# Designing a minibinder against proline dehydrogenase 1

The target, proline dehydrogenase 1: MSLFQKSAIALARSPGVGRAMRALAARTSLARRFVGGADVAQAVRTAVRLREAHGIRASLFYLGEYVADADAIEHNTRQAMQACAALGQAGLDVHVSIDPTAIGYMRGDELGRGNARRIAAAAREASAGGRDWVVLDMEDSGLRERTCALHCELLQAGLPAGLTLQARRLGTPADLAWTIGQRTSLRLVKGAFPERALDHAGRARIDQAYLDAAAIMLSPAAREAGFLPVFGTHDDRLAGAIMALARERGWAPEAFEFEMLYGVRPDWQLALRRLGYTVRVYLPFGQDWWPYAARRIGEHPRNAWLLARSLNTEGRYFG

The starting binder, a 65-residue, three-helix protein: MSKNRKKLIELMKKVKDSITYSDDDEEIAKAMKELAEFMNKLSTEELKEYSEDLFEFFFQLYFPF

Folding the sequences together gives this model.
Amino acid sequence: MSLFQKSAIALARSPGVGRAMRALAARTSLARRFVGGADVAQAVRTAVRLREAHGIRASLFYLGEYVADADAIEHNTRQAMQACAALGQAGLDVHVSIDPTAIGYMRGDELGRGNARRIAAAAREASAGGRDWVVLDMEDSGLRERTCALHCELLQAGLPAGLTLQARRLGTPADLAWTIGQRTSLRLVKGAFPERALDHAGRARIDQAYLDAAAIMLSPAAREAGFLPVFGTHDDRLAGAIMALARERGWAPEAFEFEMLYGVRPDWQLALRRLGYTVRVYLPFGQDWWPYAARRIGEHPRNAWLLARSLNTEGRYFG
Amino acid sequence: MSKNRKKLIELMKKVKDSITYSDDDEEIAKAMKELAEFMNKLSTEELKEYSEDLFEFFFQLYFPF
Repeated sequence: MSLFQKSAIALARSPGVGRAMRALAARTSLARRFVGGADVAQAVRTAVRLREAHGIRASLFYLGEYVADADAIEHNTRQAMQACAALGQAGLDVHVSIDPTAIGYMRGDELGRGNARRIAAAAREASAGGRDWVVLDMEDSGLRERTCALHCELLQAGLPAGLTLQARRLGTPADLAWTIGQRTSLRLVKGAFPERALDHAGRARIDQAYLDAAAIMLSPAAREAGFLPVFGTHDDRLAGAIMALARERGWAPEAFEFEMLYGVRPDWQLALRRLGYTVRVYLPFGQDWWPYAARRIGEHPRNAWLLARSLNTEGRYFG
Repeated sequence: MSKNRKKLIELMKKVKDSITYSDDDEEIAKAMKELAEFMNKLSTEELKEYSEDLFEFFFQLYFPF
């Protein structure tokens, strides 16, 4: 185990964190601020309320277990497919986010590719002319190439696939060069986890890498191709720089998106909407994952390693 | 806001920023250890009072944007 993994496990198992997790488990109402509901129907109702109240769009993400178990993989896949159908029936964007590792890549590439195709086909069938995308969540270096290949494969099959890239990766400009010429959507995030040899380091370099990637995404060629830029960040300083760049380059405020976590910085999300920008929230749904995660860490020390692995391997997103 | 709540928020931000920006596992480990040690000193009532800050912190670690 790396020093980072050991430190993440030690943090997760500390007495103060254990007491905090138990206190949080008793407070299930807090989860409703950050999670769209326990099932597809509740998540879609939350998405409808956001659209009606504020014009905020959503991307639904099922909180599935990250295991090699075939029944769990099938369940995760069907939840994403059901979300696509329910979004379409509600007249919303058919927009879901999926983690390739949750839909079969832990068990085998063929299974993961097949399941991604099933989800994207469900999204196409449910489509009614919205911004309809199955967005592949960002991957660590071990899966990046396969995830980019999957994105291309799905697009070549006429399926509505989007991609997530990490600005901190040195290789992101190369991946962008092809992607911006396609009628697709790309979510740019800073990055979940340091991979020293593959990444920029330091705030200044990573923030500049984000803005450099944003400039590629906001190019005239990207606009002409019908490419949909999505800037996944809570950082209002970066958002301000992106708004200025988009204005300078003639991108209408509605022609690209800012994306943020549901419940995180809601006043900033509303401020962006008042300024006329498209806002999308990343809207997790499923059983109350927080009470489950808190119990697993506090009651079963071995499961703290599984959570730290989730923070490290599943997540490219999780540190 | 209380002195302890401000310190907790500062330490949580330090952990998040180190994960996002650092290439030094020792720096990240130090930030995590410092947060853990401070949380060990908080009462159960303080942890309950700060539960929204704690939930948001762990949520963002799970979904880092």

The site has three parts. The target's N-terminal helices offer a largely hydrophobic surface from Leu3 to Phe34, adjoining Trp289 and Trp290. A polar patch includes its Arg168, Lys190, Arg203 and Asp207. A pocket lined by its Gly232, Met260, Leu261 and Tyr282 receives the binder's tail.

All structures and binding outcomes here are model predictions, and experiments might disagree. Each step modifies the current lead, the best design so far. Mutated residues belong to the binder, and the residues they contact belong to the target.

## The polar patch and N-terminal helices

Step 1 puts methionine in place of Thr20, arginine in place of Asn40 and tyrosine in place of Leu61. Thr20 contacts Arg168 and Lys190, Asn40 meets Pro15, Gly16 and Arg19, and Leu61 grazes Leu311. This binder is predicted to underperform the starting design. Met20 shifts onto Gly191 and Ala192, Arg40 keeps only Arg19, and binder Tyr21 loses hydrogen bonds to Arg203 and Asp207. A disturbed polar network may be responsible.

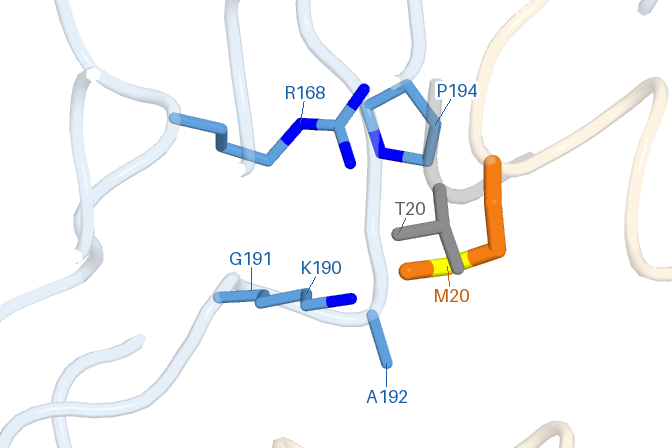
Methionine in place of Thr20 near target Arg168, Lys190 and Ala192, with the old side chain gray, the new orange and target residues blue. In every panel, a dashed line is a polar contact in that particular model; the text counts only contacts that most of the models share.

Step 2 tries asparagine in place of Asp23, threonine in place of Asn40 and tyrosine in place of Phe55. Asp23 touches Ala201, Asn40 touches Pro15, and Phe55 lies among Leu24, Phe34 and Trp290. Modelled binding is about level with the start, which remains the lead. Tyr55 adds hydrogen bonds to Asp288 and Trp289, which may merely repay the cost of removing water from its hydroxyl.

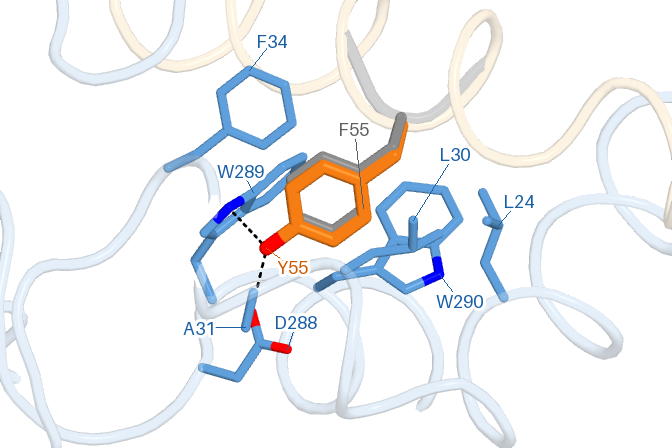
Tyrosine in place of Phe55, with target Phe34, Asp288 and Trp289.

Step 3 places arginine at Leu42, whose backbone bonds to Arg19, and aspartate at Glu56, which rests on Phe34. Compared with the lead, its computed binding is worse. The backbone bond survives, but the shorter Asp56 leaves Phe34, and binder Tyr21 loses its Asp207 bond. Either loss could matter.

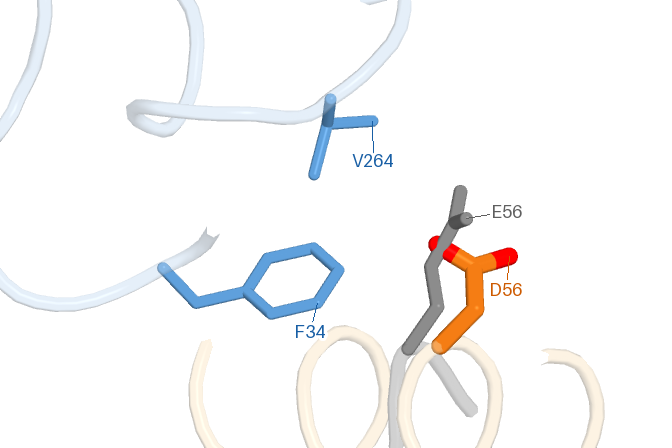
Aspartate in place of Glu56, with target Phe34 and Val264.

## The binder's third helix and tail

Step 4 puts leucine in place of Ser51 and methionine in place of both Phe59 and Phe65. Ser51 hydrogen-bonds to Arg27, Phe59 contacts Phe34 and Leu261, and Phe65 occupies the pocket. This binder outperforms the start in predicted binding and becomes the current lead. Leu51 covers Ala23, Leu24 and Arg27, Met59 reaches Trp289, and Met65 forms a backbone hydrogen bond with Lys190. Added hydrophobic contact and flexible side chains plausibly help, though no mutation is isolated.

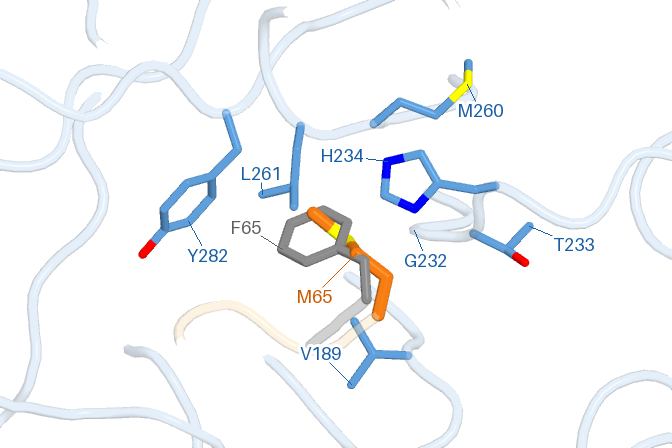
Methionine in place of Phe65, with target Gly232, Met260 and Tyr282.

Step 5 tries valine in place of both Ile19 and Met65, and leucine in place of Tyr21. Ile19 touches Phe4, Met65 fills the pocket, and Tyr21 hydrogen-bonds to Lys190, Arg203 and Asp207. Predicted binding is far inferior to the lead's, and no reliable pose emerges. Leucine lacks tyrosine's hydroxyl and valine lacks methionine's reach, so two anchors may weaken together.

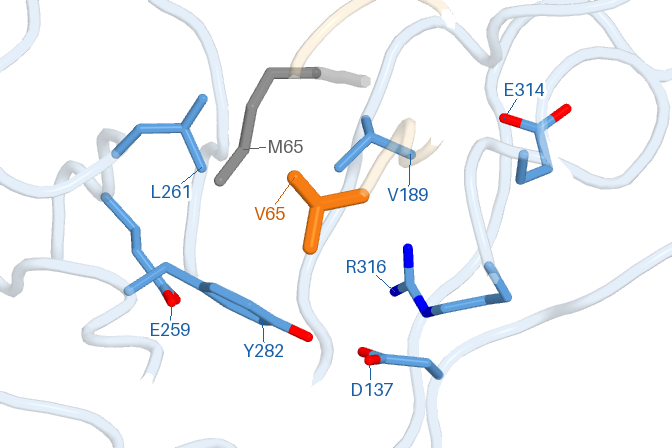
Valine in place of Met65, overlaid on the earlier design's pose, with target Val189, Leu261 and Tyr282.

Step 6 puts asparagine in place of Asp23, beside Ala201, and methionine in place of Phe55, against Leu24, Phe34 and Trp290. Computed binding is judged better, and both mutations carry forward. Asn23 adds contact with Arg196, while Met55 keeps most of the ring's partners. Since Asn23 brought no evident gain in step 2, a more adaptable fit by methionine is a tempting but unproven explanation.

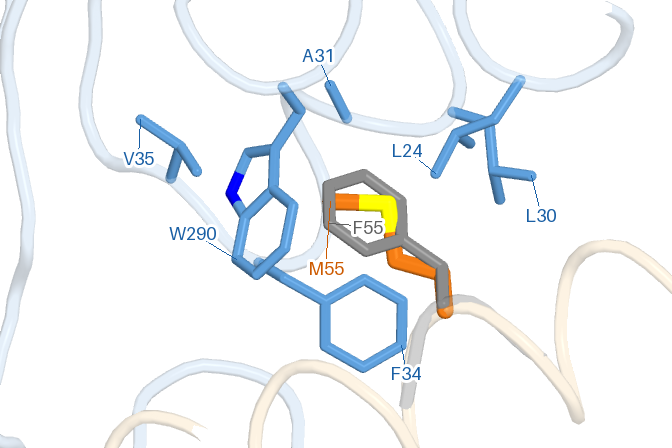
Methionine in place of Phe55, with target Leu24, Phe34 and Trp290.

Step 7 introduces arginine in place of Ile19, phenylalanine in place of Leu51 and proline in place of Phe58. Ile19 meets Phe4, Leu51 meets Leu24, and Phe58 nestles among Val17, Met21 and Trp290. This binder is predicted to fall far behind the lead and cannot be placed with confidence. Proline may break the third helix, although the added charge or bulk could also hurt.

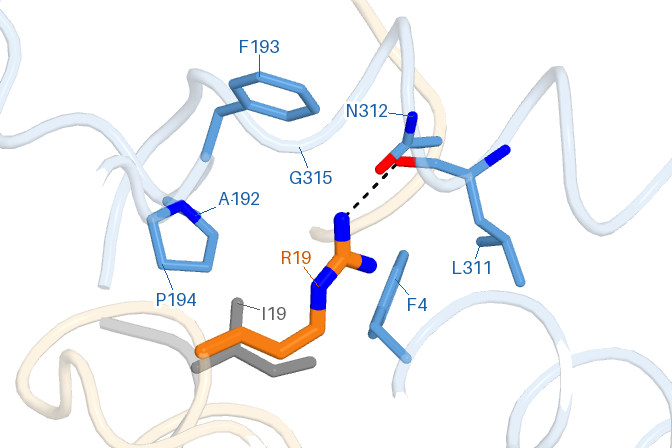
Arginine in place of Ile19, with target Phe4, Ala192 and Phe193.

Step 8 puts alanine in place of Lys48, leucine in place of Phe58 and glutamine in place of Met59. Lys48 skims Ala23, Phe58 contacts Val17, Met21 and Trp290, and Met59 contacts Phe34 and Trp290. Expected binding is far inferior. Gln59 still meets Phe34, but Leu58 scarcely reaches the target. Lost aromatic packing and a polar amide in hydrophobic surroundings are likely costs.

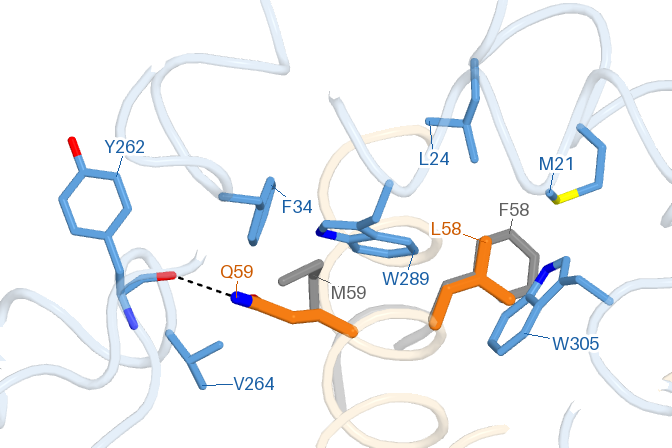
Glutamine in place of Met59 and leucine in place of Phe58, with target Met21, Phe34 and Trp289.

Step 9 tries leucine in place of Ile19, aspartate in place of Thr44 and phenylalanine in place of Met65. The old residues contact Phe4, Arg19 and the pocket, respectively. Computed binding is roughly equivalent, so the lead stays. Leu19 retains its partners, Asp44 forms a salt bridge with Arg19, and Phe65 fills the pocket, which apparently accepts either large hydrophobic residue.

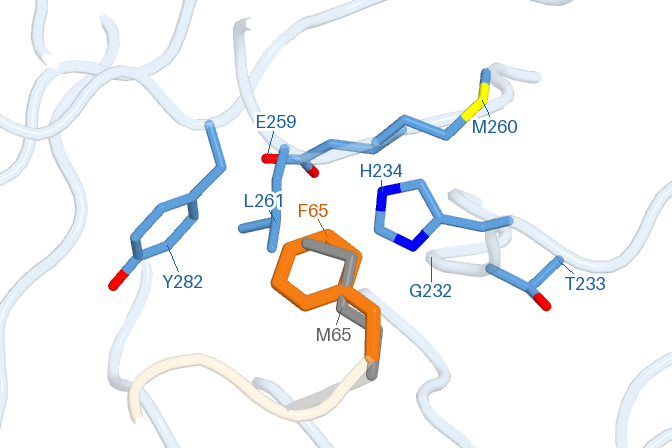
Phenylalanine in place of Met65, with target His234, Leu261 and Tyr282.

## Around the target's tryptophans and pocket

Step 10 puts tryptophan in place of Glu52 and glycine in place of Tyr62. Glu52 forms a salt bridge with Arg33, and Tyr62 lies against Leu63, Trp289 and Trp290. This binder greatly underperforms the lead in the prediction. Neither new residue holds a lasting contact. The missing salt bridge and glycine's tendency to loosen helices may both contribute.

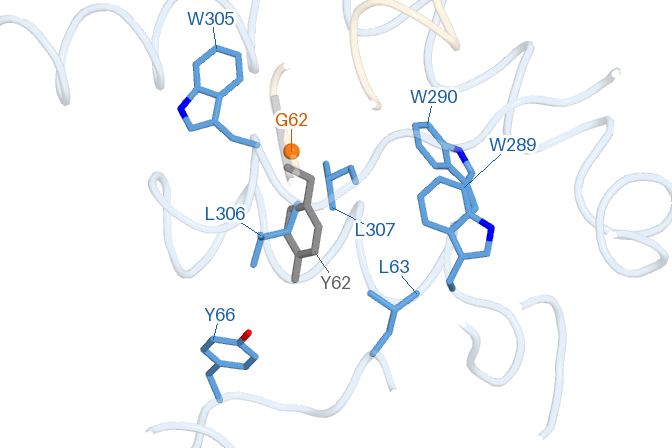
Glycine in place of Tyr62, with target Leu63, Trp289 and Trp290.

Step 11 introduces glutamate in place of Asp25, phenylalanine in place of Met32 and alanine in place of Tyr62. Asp25 contacts Leu3 and Phe4, Met32 lies along Phe4 to Leu11, and Tyr62 meets the tryptophans. Predicted binding is superior, making this the current lead. Glu25 bonds to the Leu3 backbone, Phe32 covers Ser7, Ala8 and Leu11, and Ala62 touches Ala293 while its backbone bonds to Arg296. The tyrosine ring thus seems dispensable, and alanine, unlike glycine, may allow a close fit while preserving the helix.

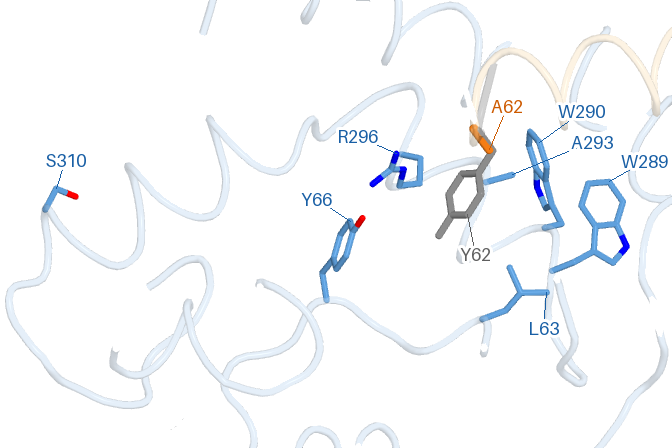
Alanine in place of Tyr62, with target Trp289, Ala293 and Arg296.

Step 12 puts aspartate in place of Asn40, glutamate in place of Leu51 and glutamine in place of Met65. Asn40 touches Pro15, Leu51 covers Ala20, Ala23, Leu24 and Leu30, and Met65 sits in the pocket. Modelled binding is judged worse. Asp40 bonds to Ser14 and Glu51 pairs with Arg27, but Gln65 loses Met260, Leu261 and Tyr282. The polar gains probably fail to replace hydrophobic packing.

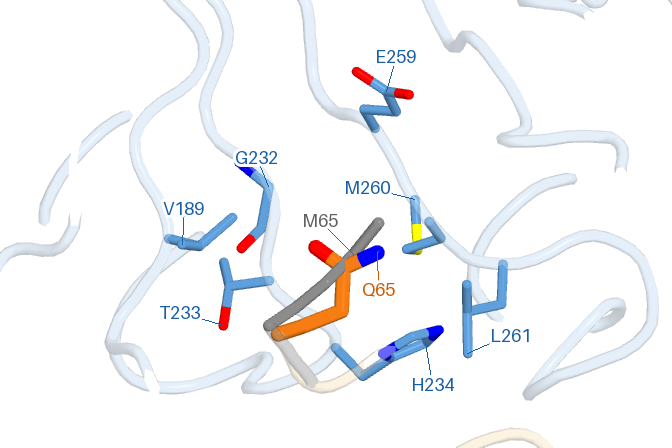
Glutamine in place of Met65, with target Gly232, His234 and Leu261.

Step 13 puts phenylalanine in place of Leu51, Gln60 and Ala62, whose partners include Ala23, Val264 and Ala293, respectively. This binder is predicted to trail the lead by a wide margin. Phe51 leaves Ala20 and Ala23, Phe60 finds no stable partner, and Phe62 reaches the tryptophans but loses the Arg296 bond. Together, the rings may be too bulky for the helix to seat well.

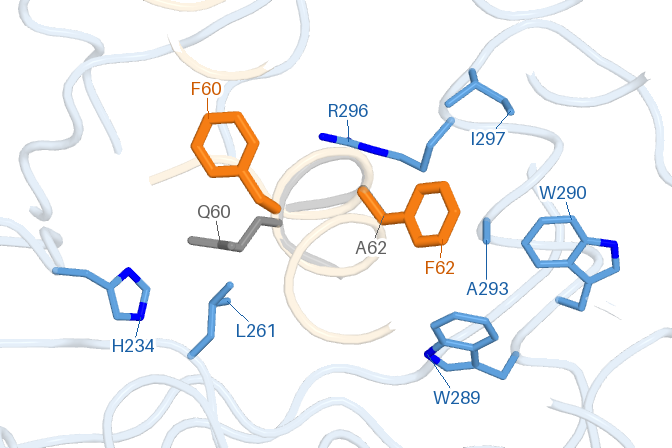
Phenylalanine in place of Ala62 and Gln60, with target Trp289, Ala293 and Arg296.

## The target's N-terminal edge

Step 14 tries threonine in place of Ser22 and glutamine in place of both Glu25 and Glu26. Ser22 brushes Arg168 and Pro194, and both glutamates contact Leu3. Expected binding is on par with the lead, which is retained. Gln25 keeps the bond to the Leu3 backbone while Gln26 only grazes that residue, suggesting that negative charge matters little here.

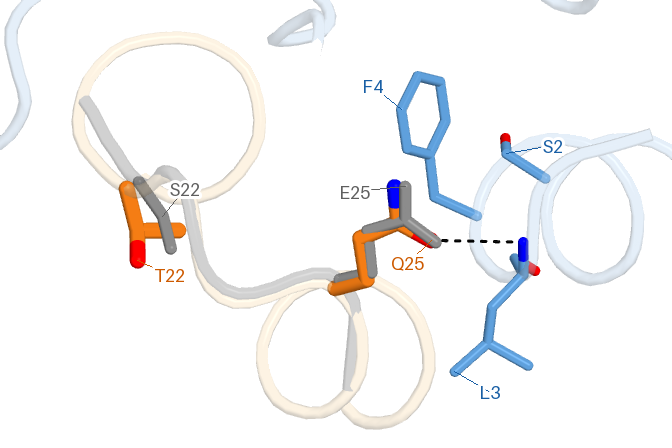
Glutamine in place of Glu25 and threonine in place of Ser22, with target Ser2, Leu3 and Phe4.

## The whole interface

The best design comes from step 11 and is predicted to bind far better than the start. It carries Asn23, Glu25, Phe32, Leu51, Met55, Met59, Ala62 and Met65.

Its sequence: MSKNRKKLIELMKKVKDSITYSNDEEEIAKAFKELAEFMNKLSTEELKEYLEDLMEFFMQLAFPM

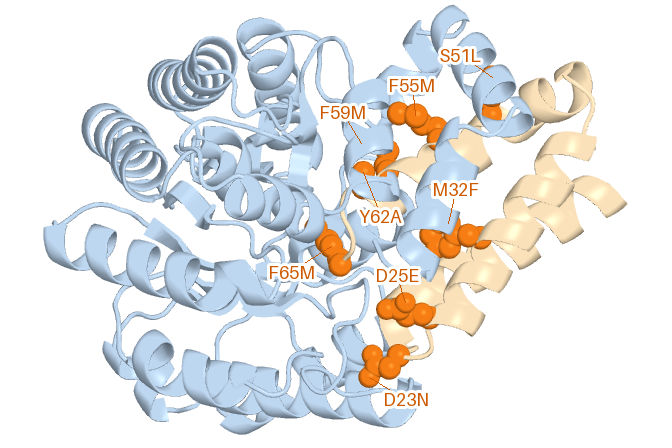
The final complex, with the target pale blue, the binder pale orange and side chains that differ from the start as orange spheres.

Because mutations came in groups, individual preferences remain inferences. The predictions favor a hydrophobic face on the binder's third helix: leucine at 51, flexible methionines at 55 and 59, phenylalanine at 58 and a small, helix-forming alanine at 62. They favor methionine or phenylalanine at 65 for the pocket, and a large hydrophobic residue at 32 against the target's first helix. They also favor keeping binder Tyr21 in the polar patch and binder Glu52 beside target Arg33. They disfavor designs with proline, glycine or several added rings in the third helix, polar replacements for its hydrophobic core contacts, or a short or polar side chain at 65.